# Reading an antibody interface with a SpoIIAA family protein

The target was a SpoIIAA family protein from Shewanella. Its binding site ran across several strands, the neighbouring loops and the end of a helix. The binder was an antibody Fv, made of heavy chain (HC) and light chain (LC) variable domains. All structures and outcomes here came from computational prediction rather than measurement, and real binding may differ.

Target sequence: MVSFNQQGINCTVSGCLDQEAVRSLWNGRSSILDPDTAFLWLSEIEYCDSAGVAFLLELVSTFAAKGASLKLVSPSEQLKKFIILYDLNDFFIEEAK

Starting Fv: VH: EVQLVESGGGLVQPKGSLKLSCAASGFTFSSLGMNWVRQAPGKGLEWVARITTKDGGYVTYYADSVKDRFTISRDDSQSMLYLQMNNLKTEDTAMYYCVRRGFDYWGQGTSVTVSS VL: DIQMTQSPASLSASVGETVTITCRASGNIKSKLAWFQQKQGKSPQLLVYNAGYLADGVPSRFSGSGSGTQYSLKINSLQPEDFGSYYCQHQYNYPFTFGGGTKLEIK

In silico complex, binder last:
């Protein structure tokens, strides 16, 4: 089960963002986030597959198309492996070291 | 690039009114919520108000110190943010900043002095 | 409302030193914390967002850390342009309160 928790300009994704979750969310994807969301927090994602990653990138693309910025922040360790494997660093923001 | 230019500040007496403006450019203004932040002379920063986007329903939020006296509004066709300030008090004396959603861009500010 | 307690209120240091400024929140703000620099006579500029993420163009000698109620801004190898005032702000819920500020002065 995946959930989206909106708080001000932040939204936190938790649970399993996989192919089945994406399938159920897809038709309503434009309404999942508050339009003024600036940061989508990924640290509470327990599991994410390639469909889940594609869904996150679709949300970013949708916000960019309307001239808004949506930043994907604080990826979980599992998601970091996907970022490295598929060379997706440009789409995710890591903490400063 | 991104520019936020405030105007409309000045000297006003207690219980008076003043309307601040902020002209925005260099980004899609209508797609981002906006804030006002103020700074009293020699003091720290205080968040004042926020307005969301048209798609978000133009929802407004206020600090308790200004609630029911100040009204934040926007005109997306002109890329303008406004702050209507009524029943002004001496503690409203401050530099007022126009600030973009993520607090990533700030204007230079407009000065408001409330003095009898 | 969540209150931000920032310390120290003022700090003197020499070029090349490392300094740390702290903020304590009265409730868990879940890393929704920003740091700003304000040079005298200028508007604030965003340094760090979401506790540890550097804003565009900010030198890597700046770093933010923390979680829950405790947060820090660290400035390594101070440069002349780093002197000024620093503010934290939480962005977790309304109102978006700021800390009281830290004035960083040349020793």
């Amino acid at each position: 089960m995946v959930s989206f928790n909106q708080q001000g300009i932040n939204c936190t994704v938790s649970g399993c963002l996989d192919q089945e979750a994406v399938r159920s969310l897809w038709n309503g994807r434009s309404s999942i986030l508050d339009p003024d969301t600036a940061f989508l927090w990924l640290s509470e994602i327990e599991y994410c597959d390639s469909a889940g990653v594609a869904f996150l990138l679709e949300l970013v693309s949708t916000f960019a198309a309307k001239g808004a910025s949506l930043k994907l922040v604080s990826p979980s360790e599992q998601l970091k492996k996907f970022i490295i494997l598929y060379d997706l660093n440009d789409f995710f923001i890591e903490e400063a070291k | 690039e991104v520019q936020l230019v405030e105007s409309g500040g000045g000297l006003v007496q207690p219980k008076g009114s003043l309307k601040l403006s902020c002209a925005a450019s260099g980004f899609t203004f209508s797609s981002l919520g906006m804030n006002w932040v103020r700074q009293a002379p020699g003091k720290g920063l205080e968040w004042v108000a926020r307005i969301t986007t048209k798609d978000g329903g133009y929802v407004t939020y206020y600090a308790d110190s200004v609630k029911d006296r100040f009204t934040i509004s926007r005109d997306d066709s002109q890329s303008m943010l406004y702050l209507q300030m009524n029943n002004l008090k001496t503690e409203d004396t401050a530099m007022y900043y126009c600030v973009r959603r993520g607090f990533d861009y700030w204007g230079q500010g407009t000065s408001v002095t409330v003095s009898s | 409302d969540i209150q931000m307690t920032q310390s120290p209120a003022s700090l003197s240091a020499s070029v090349g030193e490392t300094v740390t400024i702290t903020c304590r929140a009265s409730g868990n703000i879940k890393s929704k914390l920003a740091w700003f620099q304000q040079k005298q006579g200028k508007s604030p500029q965003l340094l760090v967002y979401n506790a540890g993420y550097l804003a565009d163009g900010v030198p890597s000698r700046f770093s933010g850390s923390g979680s829950g109620t405790q947060y820090s801004l660290k400035i390594n190898s101070l440069q002349p342009e780093d002197f000024g005032s620093y503010y934290c702000q939480h962005q977790y819920n309304y109102p978006f309160t700021f800390g009281g500020g830290t004035k960083l002065e040349i020793k």

Numbering is sequential along each chain rather than following an antibody scheme. Binder residues carry HC or LC, and residues without a chain label belong to the target.

At the start, the HC lay against the target segments P35 to A38 and K66 to S69, while the LC covered the strand residues N10, F39, W41, K71 and V73. Each candidate was built from and compared with the reference, meaning the best design up to that point.

## The LC loops and the HC CDR-H3 arginine

The candidate LC S31->G scored about level with the reference. The serine in CDR-L1 had rested against target W41, whereas glycine only grazed it. That small contact apparently contributed little, and the serine was kept.

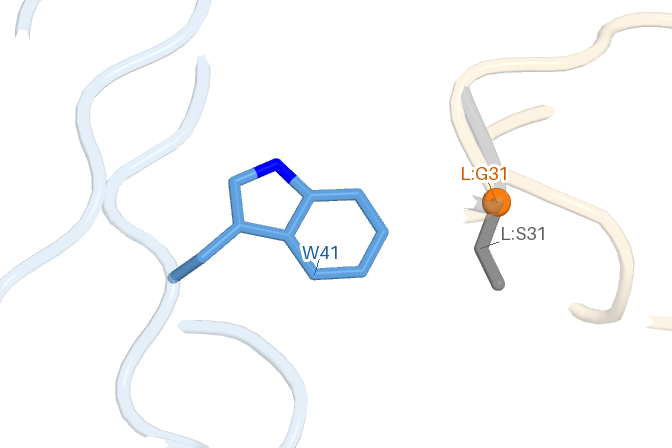
LC S31->G beside target W41, with the old side chain in gray, the new one in orange and the target in blue. Throughout, dashed lines are the polar contacts of just the one model drawn; the text goes by what most predictions agree on, which may be fewer bonds.

With HC R101->Q + LC Y53->T, predicted binding was far weaker. HC R101 had lain against D36 and A38 and hydrogen bonded to the backbone of T37 and S69. LC Y53 had covered V73, I93, E94 and E95 and bonded to the backbone of S74. The mutant could not be placed reliably, so its contacts were unknown. Glutamine lacks arginine's reach and charge, and threonine is much smaller than tyrosine, so either loss could have mattered.

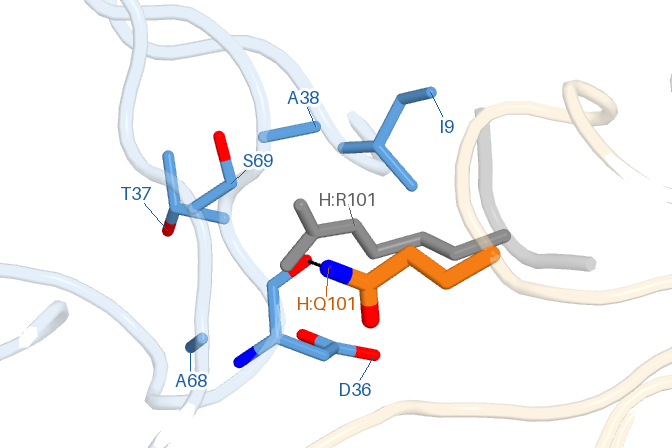
HC R101->Q among target D36, T37, A38, A68 and S69.

LC Y92->F left predicted binding essentially unchanged. Both rings leaned on target Q7, which suggested that the tyrosine hydroxyl was dispensable at this CDR-L3 position.

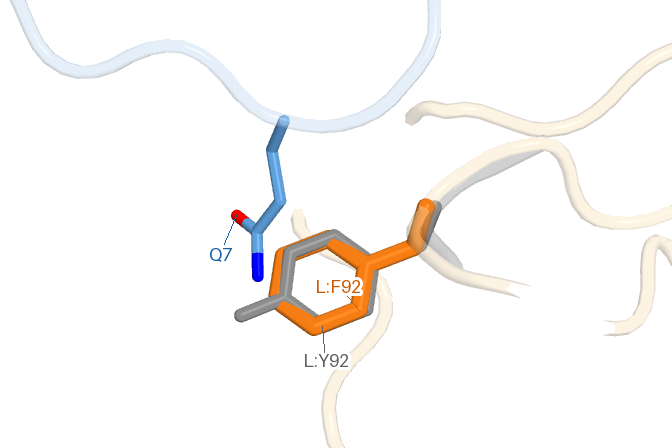
LC Y92->F next to target Q7.

The pair HC T28->E + LC Y53->I also scored close to the reference. Glutamate in CDR-H1 touched G67 as threonine had. Isoleucine in CDR-L2 kept V73, I93 and E95 but gave up E94 and the bond to S74, while LC Y49 lost touch with K71. A smaller nonpolar side chain thus seemed adequate at LC 53, which cast suspicion on the arginine mutation in the earlier pair.

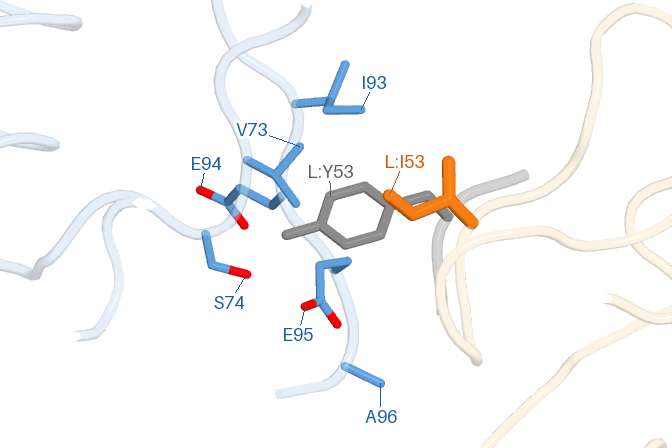
LC Y53->I with target V73, S74, I93, E94 and E95.

LC Y94->S made no appreciable difference to the modelled interaction. The tyrosine had only brushed target G8, and serine found no consistent partner, so there was probably little to lose.

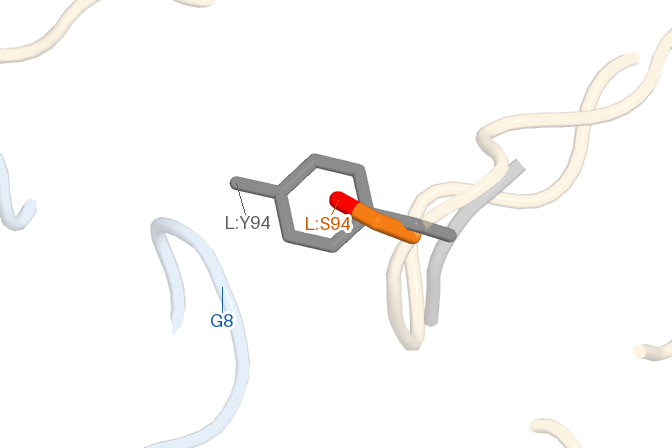
LC Y94->S near target G8.

## The strand face around target N10, F39 and W41

LC S31->T was predicted to destabilize the complex severely. Serine had sat against W41, but with threonine no dependable binding arrangement emerged. Since glycine had been tolerated, a plausible reading was that the extra methyl group, branching close to the backbone, crowded the tryptophan or disturbed CDR-L1. The starting Fv remained the reference.

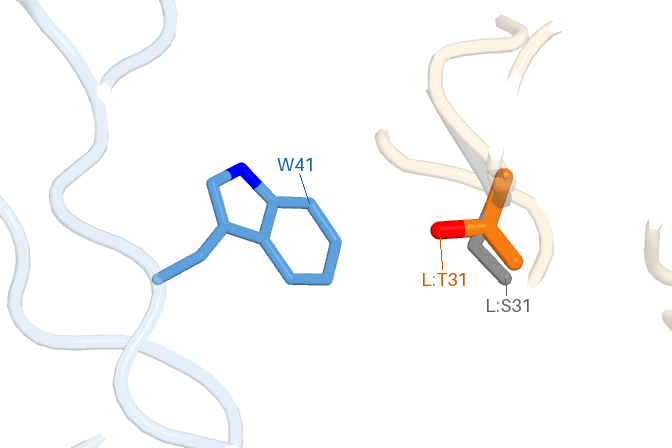
LC S31->T alongside target W41.

For LC K32->Q + LC N50->V, the modelled interaction got stronger, and this candidate became the reference. Glutamine preserved lysine's contacts with N10 and W41 and added a hydrogen bond to N10. Valine met F39 and W41 as asparagine had, but offered those aromatic rings a nonpolar surface.

Elsewhere, LC S31 gained a hydrogen bond to E95, HC T28 left G67, and LC Y53 lost V73 and its bond to S74. Matching amide with amide and hydrocarbon with aromatic rings may have outweighed those losses, although the two mutations' shares could not be separated.

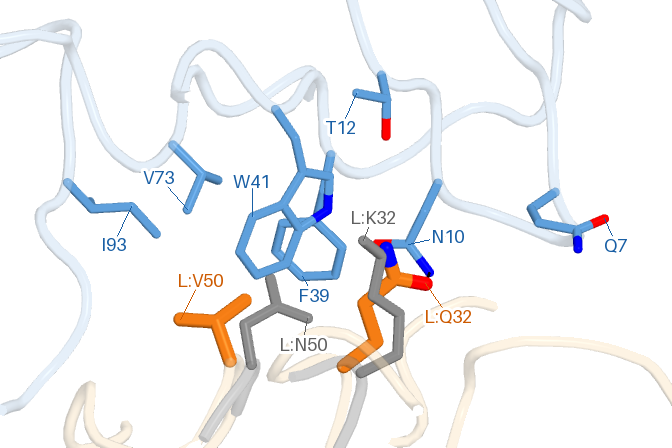
LC K32->Q + LC N50->V across target N10, F39, W41 and their neighbours.

HC R50->W + HC R101->L scored far below the new reference. HC R50, in CDR-H2, had formed a salt bridge with D36, and HC R101 had bonded to the target backbone. The candidate yielded no trustworthy structure of the complex. Neither replacement is charged, and leucine's side chain cannot form hydrogen bonds, so lost polar anchoring was a likely cause.

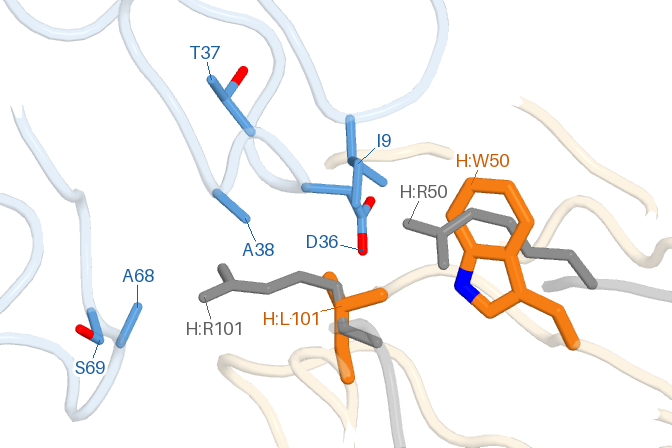
HC R50->W + HC R101->L around target D36, T37, A38 and S69.

Predicted binding held steady with LC Q91->M. This CDR-L3 residue hydrogen bonded to N10 through its own backbone, which methionine could do equally well. The mutation was not carried forward from this candidate.

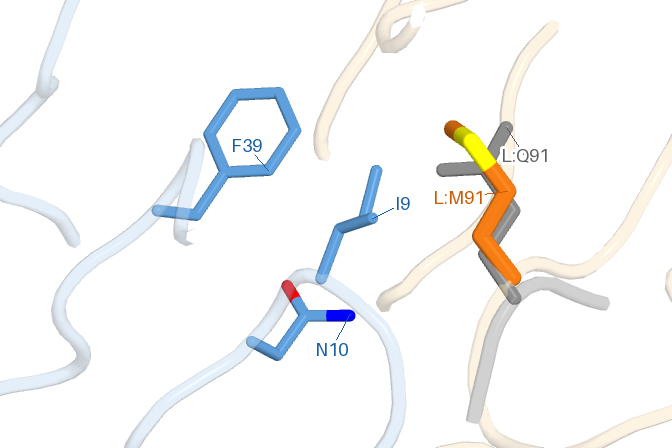
LC Q91->M with target I9, N10 and F39.

LC S31->I was predicted to impair binding greatly. In this reference, serine touched W41 and E95 and hydrogen bonded to the latter, while the isoleucine variant had no reliable placement. A missing hydroxyl could not explain the whole series, because glycine lacked one and threonine had one. Bulk or branching near the backbone fitted all three mutations better.

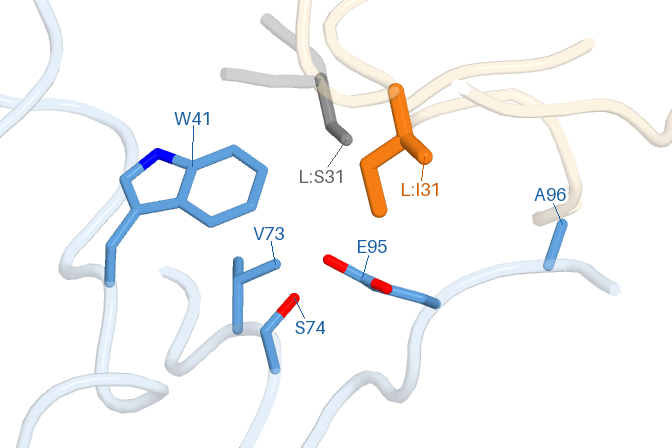
LC S31->I near target W41, V73 and E95.

## CDR-H3 and the surface around target A38 and K71

HC G102->Y made predicted binding much stronger and was adopted into the reference. Glycine had scarcely reached I9, whereas tyrosine lay against A38, F39 and K71. Its ring probably filled vacant space bordered by a methyl group, an aromatic ring and the hydrocarbon stem of a lysine.

Nearby contacts shifted too. HC T52 met D36, HC R101 traded packing against D36 for A68, and LC Q91 reached I9. The bond from LC S31 to E95 and the contact of LC Y94 with G8 disappeared.

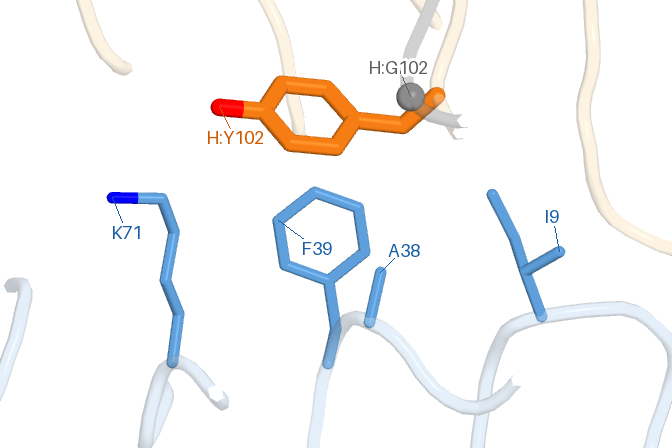
HC G102->Y among target I9, A38, F39 and K71.

The modelled interaction became far weaker with HC R101->T + LC Q32->E. Threonine only skimmed A38, losing arginine's contact with A68 and its bonds to the backbone of T37 and S69. Glutamate retained glutamine's contacts with N10 and W41, including the hydrogen bond. The visible damage therefore pointed to HC 101, though a cost from the new negative charge at LC 32 could not be excluded.

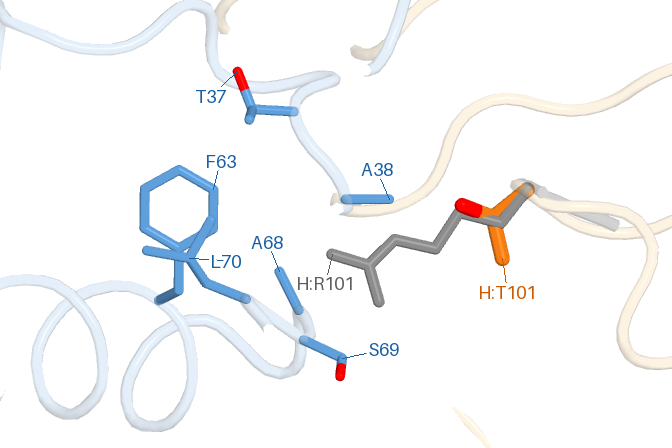
HC R101->T beside target T37, A38, A68 and S69.

LC Y49->L + LC V50->F scored on a par with the reference and was not kept. At framework position LC 49, leucine held on to F39 but lost K71 and I93. Phenylalanine at LC 50 kept F39 and W41 and extended to V73 and I93, while LC Q91 lost I9. Growth of one side chain may have offset shrinkage of its neighbour on this largely hydrophobic surface.

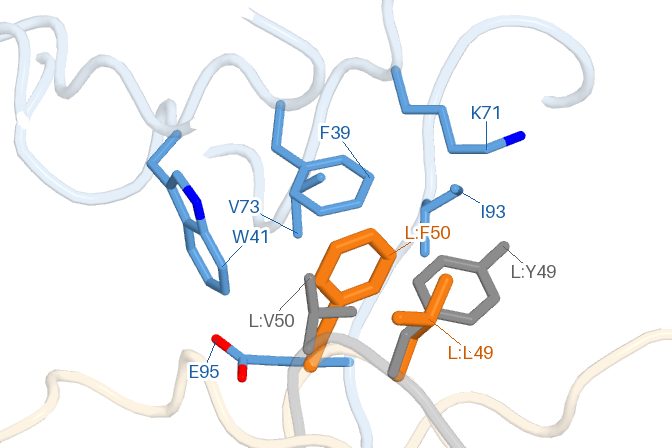
LC Y49->L + LC V50->F over target F39, W41, K71, V73 and I93.

## The loops bearing target I9, D36 and I93

LC Q91->M, now tested with HC Y102 present, again had no clear effect on predicted binding. Methionine reproduced the contact with I9 and the backbone-mediated bond to N10. LC S31 regained its hydrogen bond to E95, a reminder that an added bond need not bring a predicted gain. The reference stayed as it was.

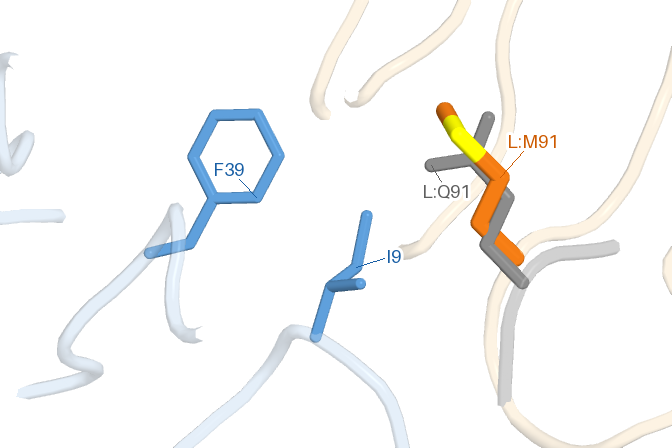
LC Q91->M beside target I9 and F39.

HC R50->N + LC G52->Y was predicted to destabilize the complex markedly. Asparagine lost the salt bridge to D36, and tyrosine made no lasting contact where glycine had grazed A96. HC G33 also lost its backbone bond to D36, and HC R101 let go of A68 and the S69 backbone. New hydrogen bonds from HC T53 and HC R101 to D36 evidently did not compensate. Loss of the charge pair was a reasonable explanation, but replacing the CDR-L2 glycine might also have strained that loop.

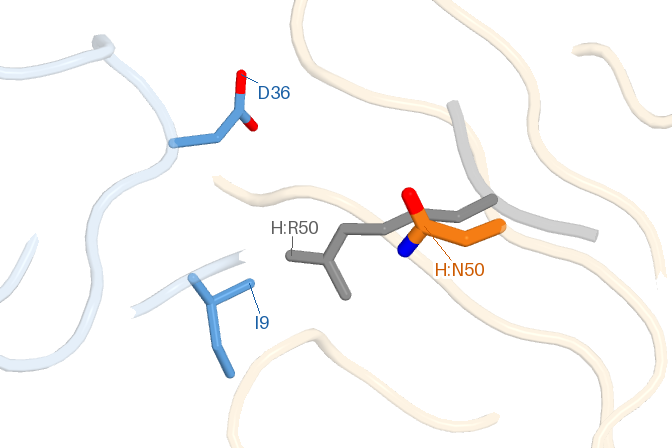
HC R50->N with target I9 and D36.

LC Y53->T + LC Q91->M scored above the reference and replaced it. Threonine touched I93 just as tyrosine had, and methionine maintained the contacts with I9 and N10, so the contacts did not explain the gain. Because LC Q91->M alone had been neutral on the same reference, the benefit presumably came from the threonine or from the combination.

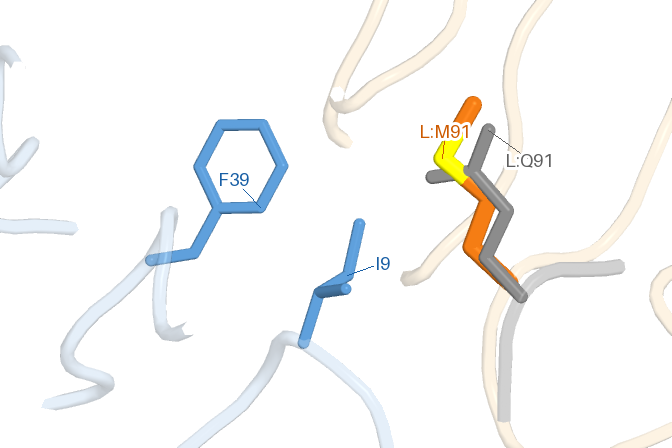
LC Q91->M, one mutation of the pair, near target I9 and F39.

With HC Y102->P, predicted binding was much weaker. Proline still touched A38 and F39 but did not reach K71. HC R101 exchanged its A68 contact and a hydrogen bond to S69 for interactions with D36, including a salt bridge, and HC T52 lost D36. Proline's short ring and constrained backbone may have both left space unfilled and reshaped CDR-H3. The tyrosine was retained.

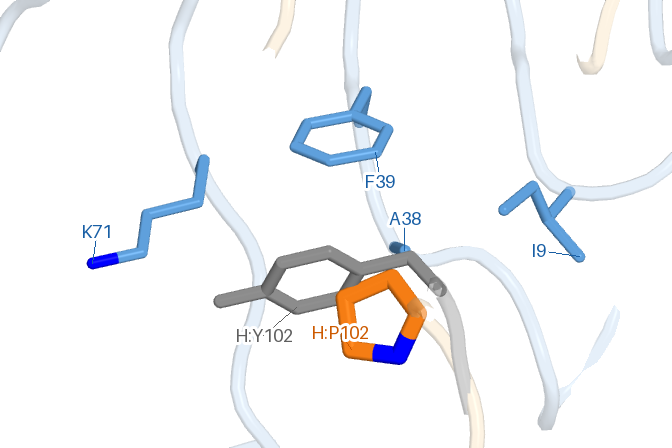
HC Y102->P among target I9, A38, F39 and K71.

## The interface as a whole

The best design carried HC G102->Y + LC K32->Q + LC N50->V + LC Y53->T + LC Q91->M. Its predicted binding was far stronger than that of the starting Fv, and its interface was modelled with confidence.

Final Fv: VH: EVQLVESGGGLVQPKGSLKLSCAASGFTFSSLGMNWVRQAPGKGLEWVARITTKDGGYVTYYADSVKDRFTISRDDSQSMLYLQMNNLKTEDTAMYYCVRRYFDYWGQGTSVTVSS VL: DIQMTQSPASLSASVGETVTITCRASGNIKSQLAWFQQKQGKSPQLLVYVAGTLADGVPSRFSGSGSGTQYSLKINSLQPEDFGSYYCQHMYNYPFTFGGGTKLEIK

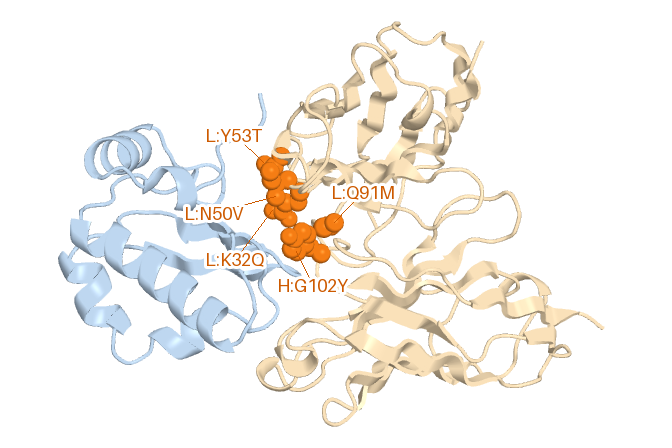
The whole final complex, with the target in pale blue, the binder in pale orange and side chains that differ from the start as orange spheres.

On the HC, the predictions favored a large aromatic side chain at position 102, where tyrosine spanned target A38, F39 and K71 and gave the clearest gain from a single mutation. They also favored arginine at HC 50, paired with D36, and at HC 101, reaching the backbone of T37 and S69. Every candidate that replaced either arginine scored far lower, although each carried a second mutation.

On the LC, they favored a neutral amide at position 32 beside target N10, together with a hydrophobic residue at LC 50 against F39 and W41. LC 31 was best kept as small as serine or glycine. Threonine at LC 53 and methionine at LC 91 helped as a pair, while LC 92 tolerated losing its hydroxyl and LC 94 its ring.

The changes to avoid, according to these predictions, were branched side chains at LC 31, proline or a return to glycine at HC 102, and uncharged replacements for the two HC arginines.